Scientist: The target is bacterial phosphoglucosamine mutase: MVVKEGATLGVAVDPDVDRLALINEDGNPFGEEYTLVAVADYVLSNKKGPTVSNLSSSRALRDVTEAAGQSYYASAVGEVNVVAEMKRVGAVIGGEGNGGVIVPDLHYGRDALIGIALFLSLLASSKTTASQLKKRYPKYEMAKKRIDLSAGLDVDEILEKIKDRYFQEKITDIDGVKIEFEQERKWVHLRKSNTEPIIRIYAEAPEKEIAELIADQIINDIKTI

The starting design is a 63-residue minibinder: MYAILRFLDEKHARMMARLISSFYQAPYEQVGNRVKFYLNREGIDFVKELANYNKLIELLEVG

A model of the two together, with the target as the first chain:
């Protein structure tokens, strides 16, 4: 669906209408990591409260939440886990970096329709194009890598040794291990895949090259354990 | 059933009308910043919650 009045926005939803993808007026994607961020920005202007996303989601949601004077919380990966954390902290909005938006006042579950409706309201009130609106949010780039688990690799042992090596950083271990390098605004999240014999390694930083370097550093650390 | 909503302006109303009508496959009538939607129970519930949650949107009538 494309809406035009000096600005064009394309909208694509998955078959269950749980997730949305936004296409800017210039034909570029808005970015699935930023859909939740933009909707949260709007929600926080209407209702104060905590926000939640999973540990593998962009830091940009935390930045926007804290700029609004509210608390951000991270959950284990998966909609069920996001919802549980939202209920625990009383979040006003949550979701995952895949375009899923959860608004508790509507229902606890991903809903593309409410996400689109709120985004359109944000766009209307901002009087800007989608591409210009995106520039208002902190810029981050992600690197996504994986390691195959060969016979004899113990994921729990690997995660413990990684935690030991990075003990001076902020560590979250409720779902794999997430390491946050707070001063540098970058992080890496390691978790075992539920469906494949691999460790997923996601990293984020202000520049793609930095995200790649952190992910590669972790891969190298694992190979020397 | 129907619901009449007021939006921020005519452009906002136009975009929201297209969105909601397309999703629920429902007729609507727009005048300025107001839209009357002809919706089933699920659609009525959605627009009620949308208006309650969103200060740019006001629910004027349900019938």
């Amino acid at each position: 669906m494309v809406v035009k009045e000096g600005a064009t926005l394309g909208v694509a939803v998955d078959p269950d209408v749980d997730r949305l993808a936004l296409i800017n007026e210039d034909g570029n994607p808005f970015g699935e990591e930023y859909t939740l961020v933009a909707v949260a920005d709007y929600v926080l202007s209407n209702k104060k409260g905590p926000t939640v996303s999973n540990l593998s989601s962009s830091r940009a949601l935390r930045d926007v939440t804290e700029a609004a004077g509210q608390s951000y919380y991270a959950s284990a990966v998966g909609e069920v886990n996001v919802v549980a954390e939202m209920k625990r902290v009383g979040a006003v909005i949550g979701g995952e970096g895949n375009g899923g938006v959860i608004v508790p006042d509507l229902h606890y579950g991903r809903d593309a329709l409410i996400g689109i409706a709120l985004f359109l309201s944000l766009l209307a009130s901002s009087k800007t194009t989608a591409s210009q609106l995106k520039k208002r949010y902190p810029k981050y780039e992600m690197a996504k890598k994986r390691i195959d688990l060969s016979a004899g690799l113990d994921v729990d042992e690997i995660l413990e040794k990684i935690k030991d090596r990075y003990f001076q950083e902020k560590i979250t271990d409720i779902d794999g291990v997430k390491i946050e390098f707070e001063q540098e605004r970058k992080w890496v999240h390691l978790r075992k895949s539920n469906t494949e014999p691999i460790i997923r390694i996601y990293a984020e930083a202000p520049e793609k090259e930095i995200a790649e370097l952190i992910a590669d550093q972790i891969i190298n650390d694992i190979k020397t354990i | 059933m129907y619901a009449i909503l007021r939006f921020l302006d005519e452009k906002h109303a136009r975009m929201m009308a297209r969105l909601i009508s397309s999703f629920y496959q429902a007729p609507y009538e727009q005048v300025g910043n107001r839209v009357k939607f002809y919706l089933n129970r699920e659609g009525i519930d959605f627009v009620k919650e949308l208006a309650n949650y969103n200060k740019l949107i006001e629910l004027l009538e349900v019938g």

Where do they meet?

Colleague: The binder's first helix lies against the target's Leu113, Ile116, Ala117 and Leu120. Its second helix and the following loop reach the target's Tyr42, Val43 and Asn46. Every structure and effect on binding here is computed by a prediction model, not measured.

Scientist: Which binds more tightly, the Y53F variant or the starting design?

Colleague: The variant, by prediction, so it becomes the baseline. This second-helix ring loses its hydroxyl but stays against the target's Val43, Asp105 and Leu118. Those largely nonpolar surroundings may suit phenylalanine better.

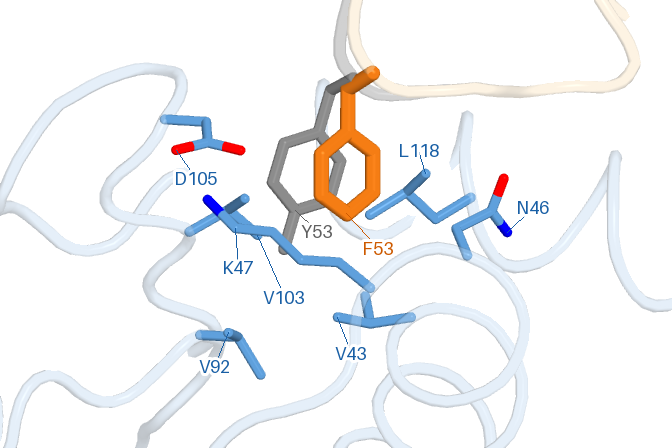
Y53F, with the old side chain gray, the new one orange, and target residues including Val43, Asp105 and Leu118 blue. Dashes in these pictures mark polar contacts in a single prediction; the description keeps to bonds found in a majority of the models.

Scientist: Is the M16I variant a stronger binder?

Colleague: No, it's predicted to be weaker. In the first helix, methionine touches the target's Ala117 and Leu120. Isoleucine keeps only Leu120, which the binder's Leu19 stops touching. A branched side chain probably fits less easily than a flexible one.

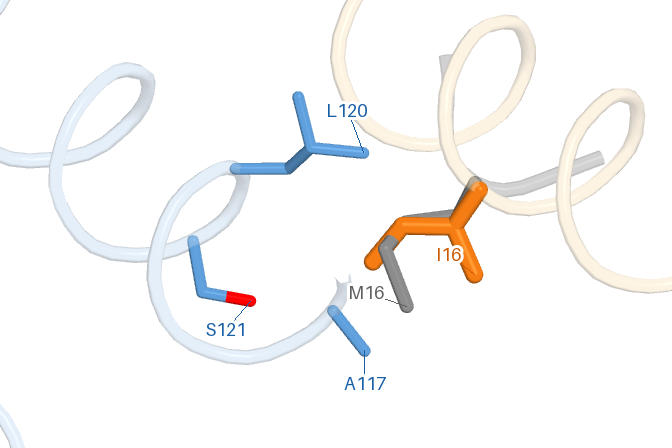
M16I beside the target's Ala117, Leu120 and Ser121.

Scientist: What happens to binding if we go with F46Y/L56G?

Colleague: Predicted binding gets weaker. In the second helix, Tyr46 trades nonpolar contact with the target's Ile114 for a hydrogen bond to its backbone. In the loop, Gly56 gives up leucine's fit against the target's Tyr42 and Ser121, making a backbone hydrogen bond to Tyr42 instead. Lost packing may outweigh the new bonds, but neither change can be blamed alone.

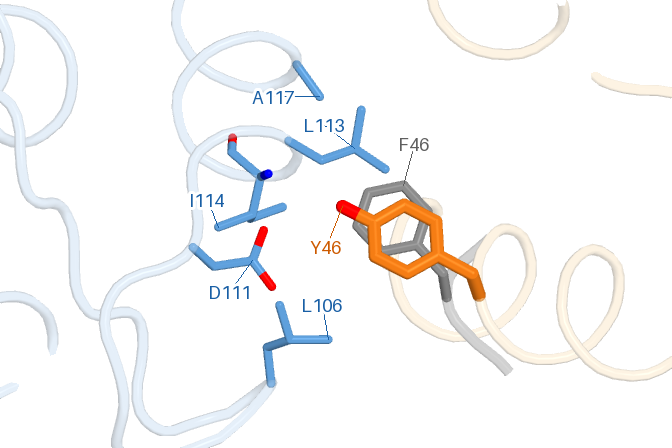
F46Y near the target's Leu106, Leu113 and Ile114.

Scientist: If the binder carried K55Q, would binding get stronger?

Colleague: No, it's expected to weaken. Both loop residues touch the target's Asn46 and make a backbone hydrogen bond to it, so the contacts don't explain the drop.

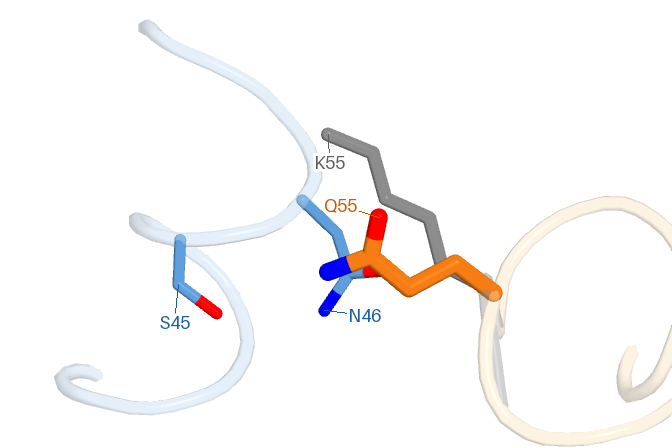
K55Q beside the target's Ser45 and Asn46.

Scientist: Compare M15K with the baseline: which binds more tightly?

Colleague: The baseline, by a wide predicted margin. Methionine in the first helix rests on the target's Leu120, whereas the lysine variant can't be placed reliably. A charge may be costly against that nonpolar side chain.

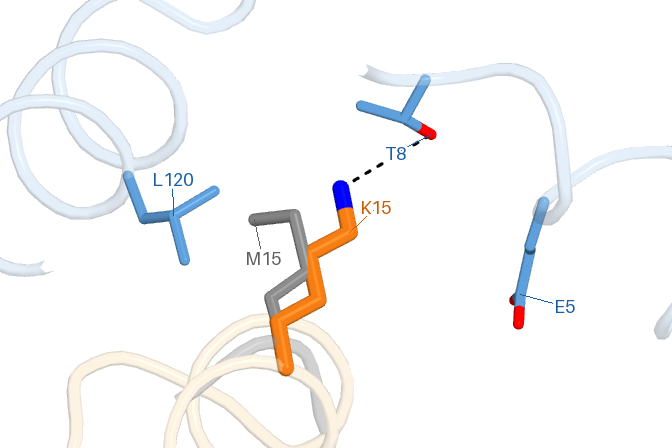
M15K near the target's Glu5, Thr8 and Leu120.

Scientist: Is M15Y a stronger binder?

Colleague: No, it's predicted to be far weaker. Tyrosine keeps the target's Leu120, reaches Glu5 and Thr8, and hydrogen-bonds to Thr8, so the contacts alone don't account for it. With lysine also faring badly, I'd infer that the position prefers something slender and nonpolar.

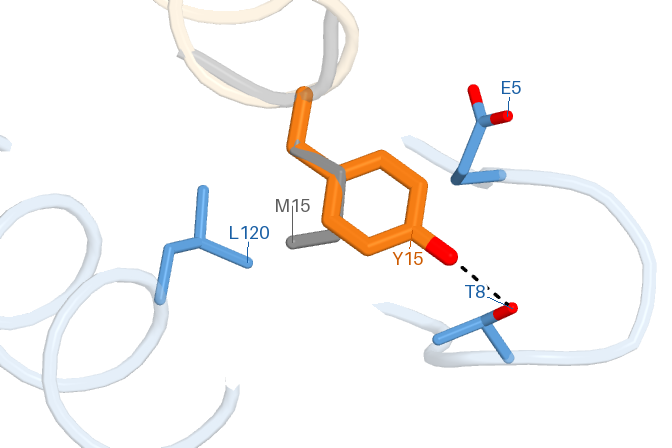
M15Y with the target's Glu5, Thr8 and Leu120.

Scientist: What happens with K11E?

Colleague: Predicted binding improves, and this becomes the baseline. The first-helix lysine only grazes the target's Thr8, while glutamate accepts a hydrogen bond from it. That plausibly explains the gain, although the binder's Phe46 loses touch with the target's Leu106.

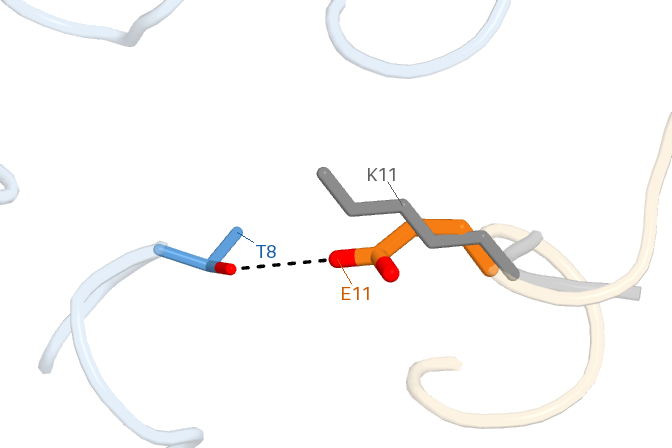
K11E beside the target's Thr8.

Scientist: Would M16W strengthen binding?

Colleague: No, it's expected to weaken sharply. Methionine fits against the target's Ala117 and Leu120, but with tryptophan no dependable bound arrangement emerges. The double ring may be too bulky.

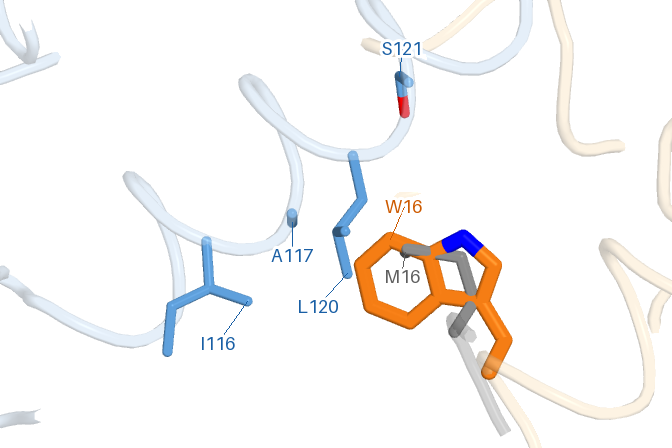
M16W near the target's Ile116, Ala117 and Leu120.

Scientist: Which holds the target more tightly, F46V or the baseline?

Colleague: The baseline is predicted to, by far. Phenylalanine leans on the target's Leu113, which the shorter valine scarcely reaches. The binder's Leu50 picks up the target's Ile114, but Phe53 and Lys55 on the binder lose interactions with the target's Asn46. The ring may help seat the whole second helix.

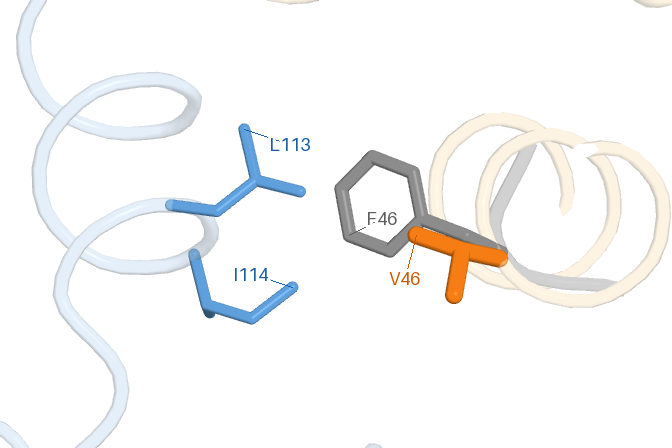
F46V beside the target's Leu113 and Ile114.

Scientist: Is the L19T variant stronger?

Colleague: No, it's predicted to bind about as well, so leucine stays. From the first helix, leucine touches the target's Leu113, Ile116, Ala117 and Leu120. Threonine keeps Ile116 and hydrogen-bonds to the target's Glu5, which loses its salt bridge to the binder's Arg18. Leucine's broad contact apparently matters less than it seems to.

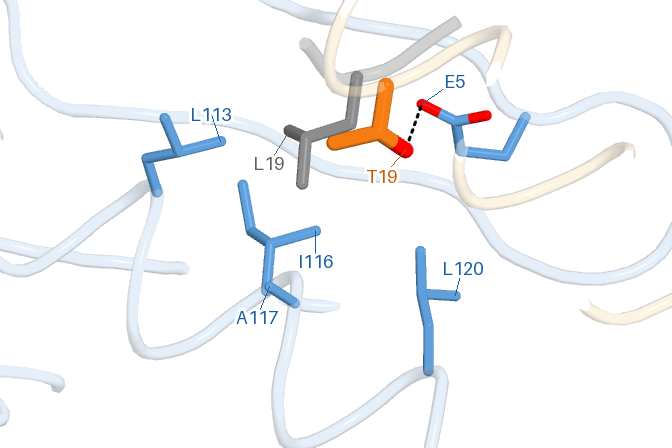
L19T near the target's Glu5, Leu113, Ile116 and Leu120.

Scientist: What does D9A do to binding?

Colleague: It weakens in the prediction. The loop aspartate forms a salt bridge with the target's Lys127, while alanine makes no lasting contact. Losing that charge pair is the likely cost.

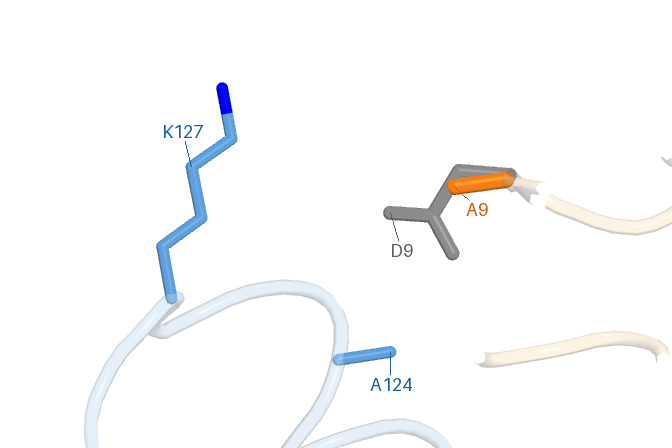
D9A near the target's Ala124 and Lys127.

Scientist: If the binder carried M16H, would it bind more strongly?

Colleague: No, predicted binding falls steeply. Methionine's fit against the target's Ala117 and Leu120 gives way to an uncertain placement of the binder. Together with isoleucine and tryptophan, this suggests a spot that needs a flexible, unbranched, nonpolar chain.

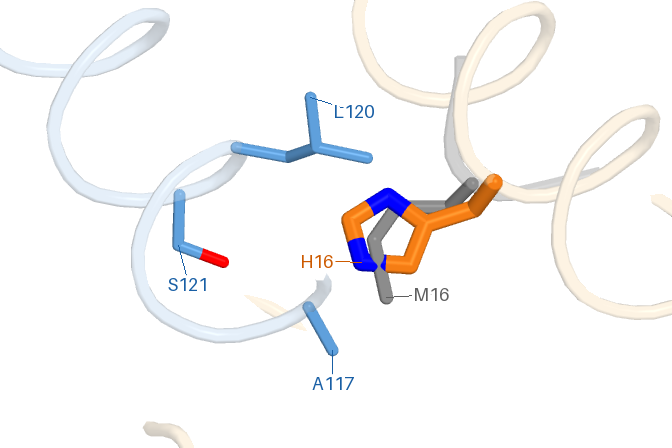
M16H beside the target's Ala117, Leu120 and Ser121.

Scientist: Compare F23Y/N54D with the baseline: which binds more tightly?

Colleague: The variant is predicted to, and it becomes the baseline. In the first helix, Tyr23 keeps the target's Leu113 but loses Val17. In the loop, Asp54 hydrogen-bonds to the target's Tyr42 and Ser121, as asparagine does. A charged acceptor might strengthen those bonds, but this round doesn't separate the two changes.

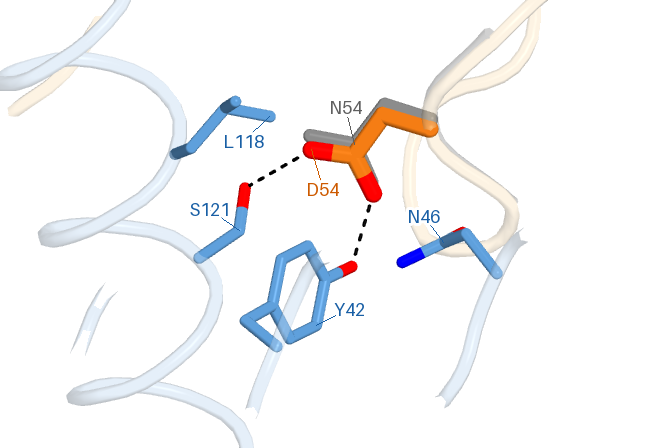
N54D near the target's Tyr42, Asn46 and Ser121.

Scientist: Is L19A/L56I a stronger binder?

Colleague: No, modelled binding is similar, and neither change is kept. Alanine only brushes the patch that the binder's Leu19 covers, and Ile56 retains the target's Ser121 while losing Tyr42 and Ser125. The binder's Arg18 again loses its salt bridge, while its Phe46 gains the target's Ile114, which may partly compensate.

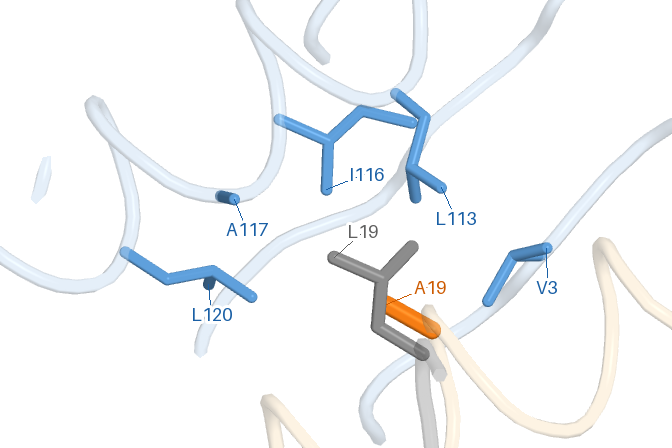
L19A near the target's Val3, Leu113, Ile116 and Leu120.

Scientist: What happens if we go with Y23E?

Colleague: Predicted binding is roughly unchanged, so tyrosine stays. Glutamate still touches the target's Leu113, though the binder's Met15 slips off the target's Glu5. A ring seems unnecessary here.

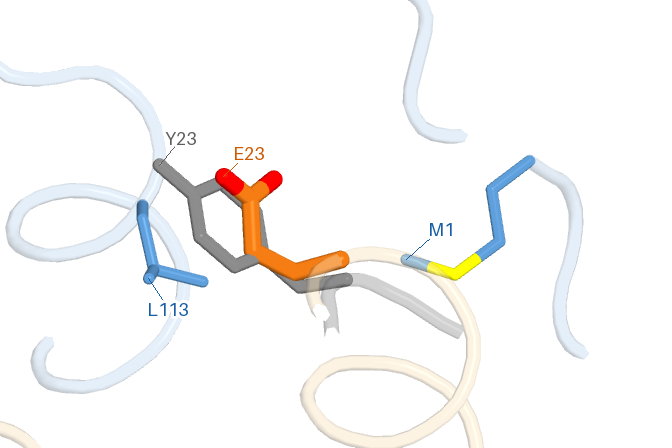
Y23E beside the target's Met1 and Leu113.

Scientist: Would L8M/Y23H make binding stronger?

Colleague: No, it's expected to stay about the same, and the baseline stands. In its loop, Met8 covers the target's Ala124 and Ser125 as leucine does, and His23 takes over tyrosine's contact with the target's Leu113. The preserved contacts probably explain the tie.

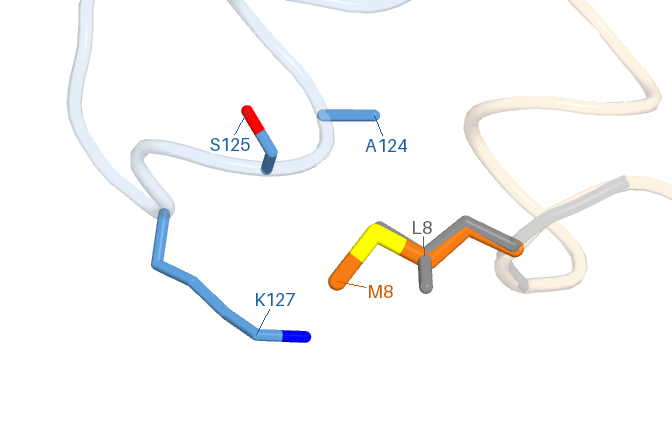
L8M near the target's Ala124, Ser125 and Lys127.

Scientist: Which design ranks best overall?

Colleague: The one carrying K11E/F23Y/Y53F/N54D. Its interface is confidently modelled, and it's predicted to bind far better than the start: MYAILRFLDEEHARMMARLISSYYQAPYEQVGNRVKFYLNREGIDFVKELANFDKLIELLEVG

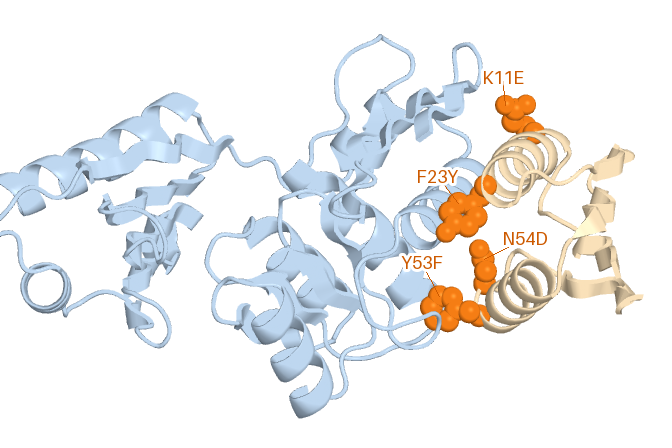
The final complex, with the target pale blue, the binder pale orange and the changed side chains as orange spheres.

Scientist: So what does this target want from a binder?

Colleague: The predictions favor a nonpolar center: flexible methionines at binder positions 15 and 16 against the target's Leu120, phenylalanine at 46 against its Leu113, and phenylalanine at 53 against its Val43 and Leu118. Around that, they favor acidic side chains, with the binder's Asp9 facing the target's Lys127 and Glu11 facing its Thr8. They also prefer the binder's Lys55 to glutamine, and support Asp54 when paired with Tyr23. Binder positions 19 and 23 look tolerant. The things to avoid are rings or branching at 16, lysine or tyrosine at 15, a small side chain at 46, and losing the charge at 9.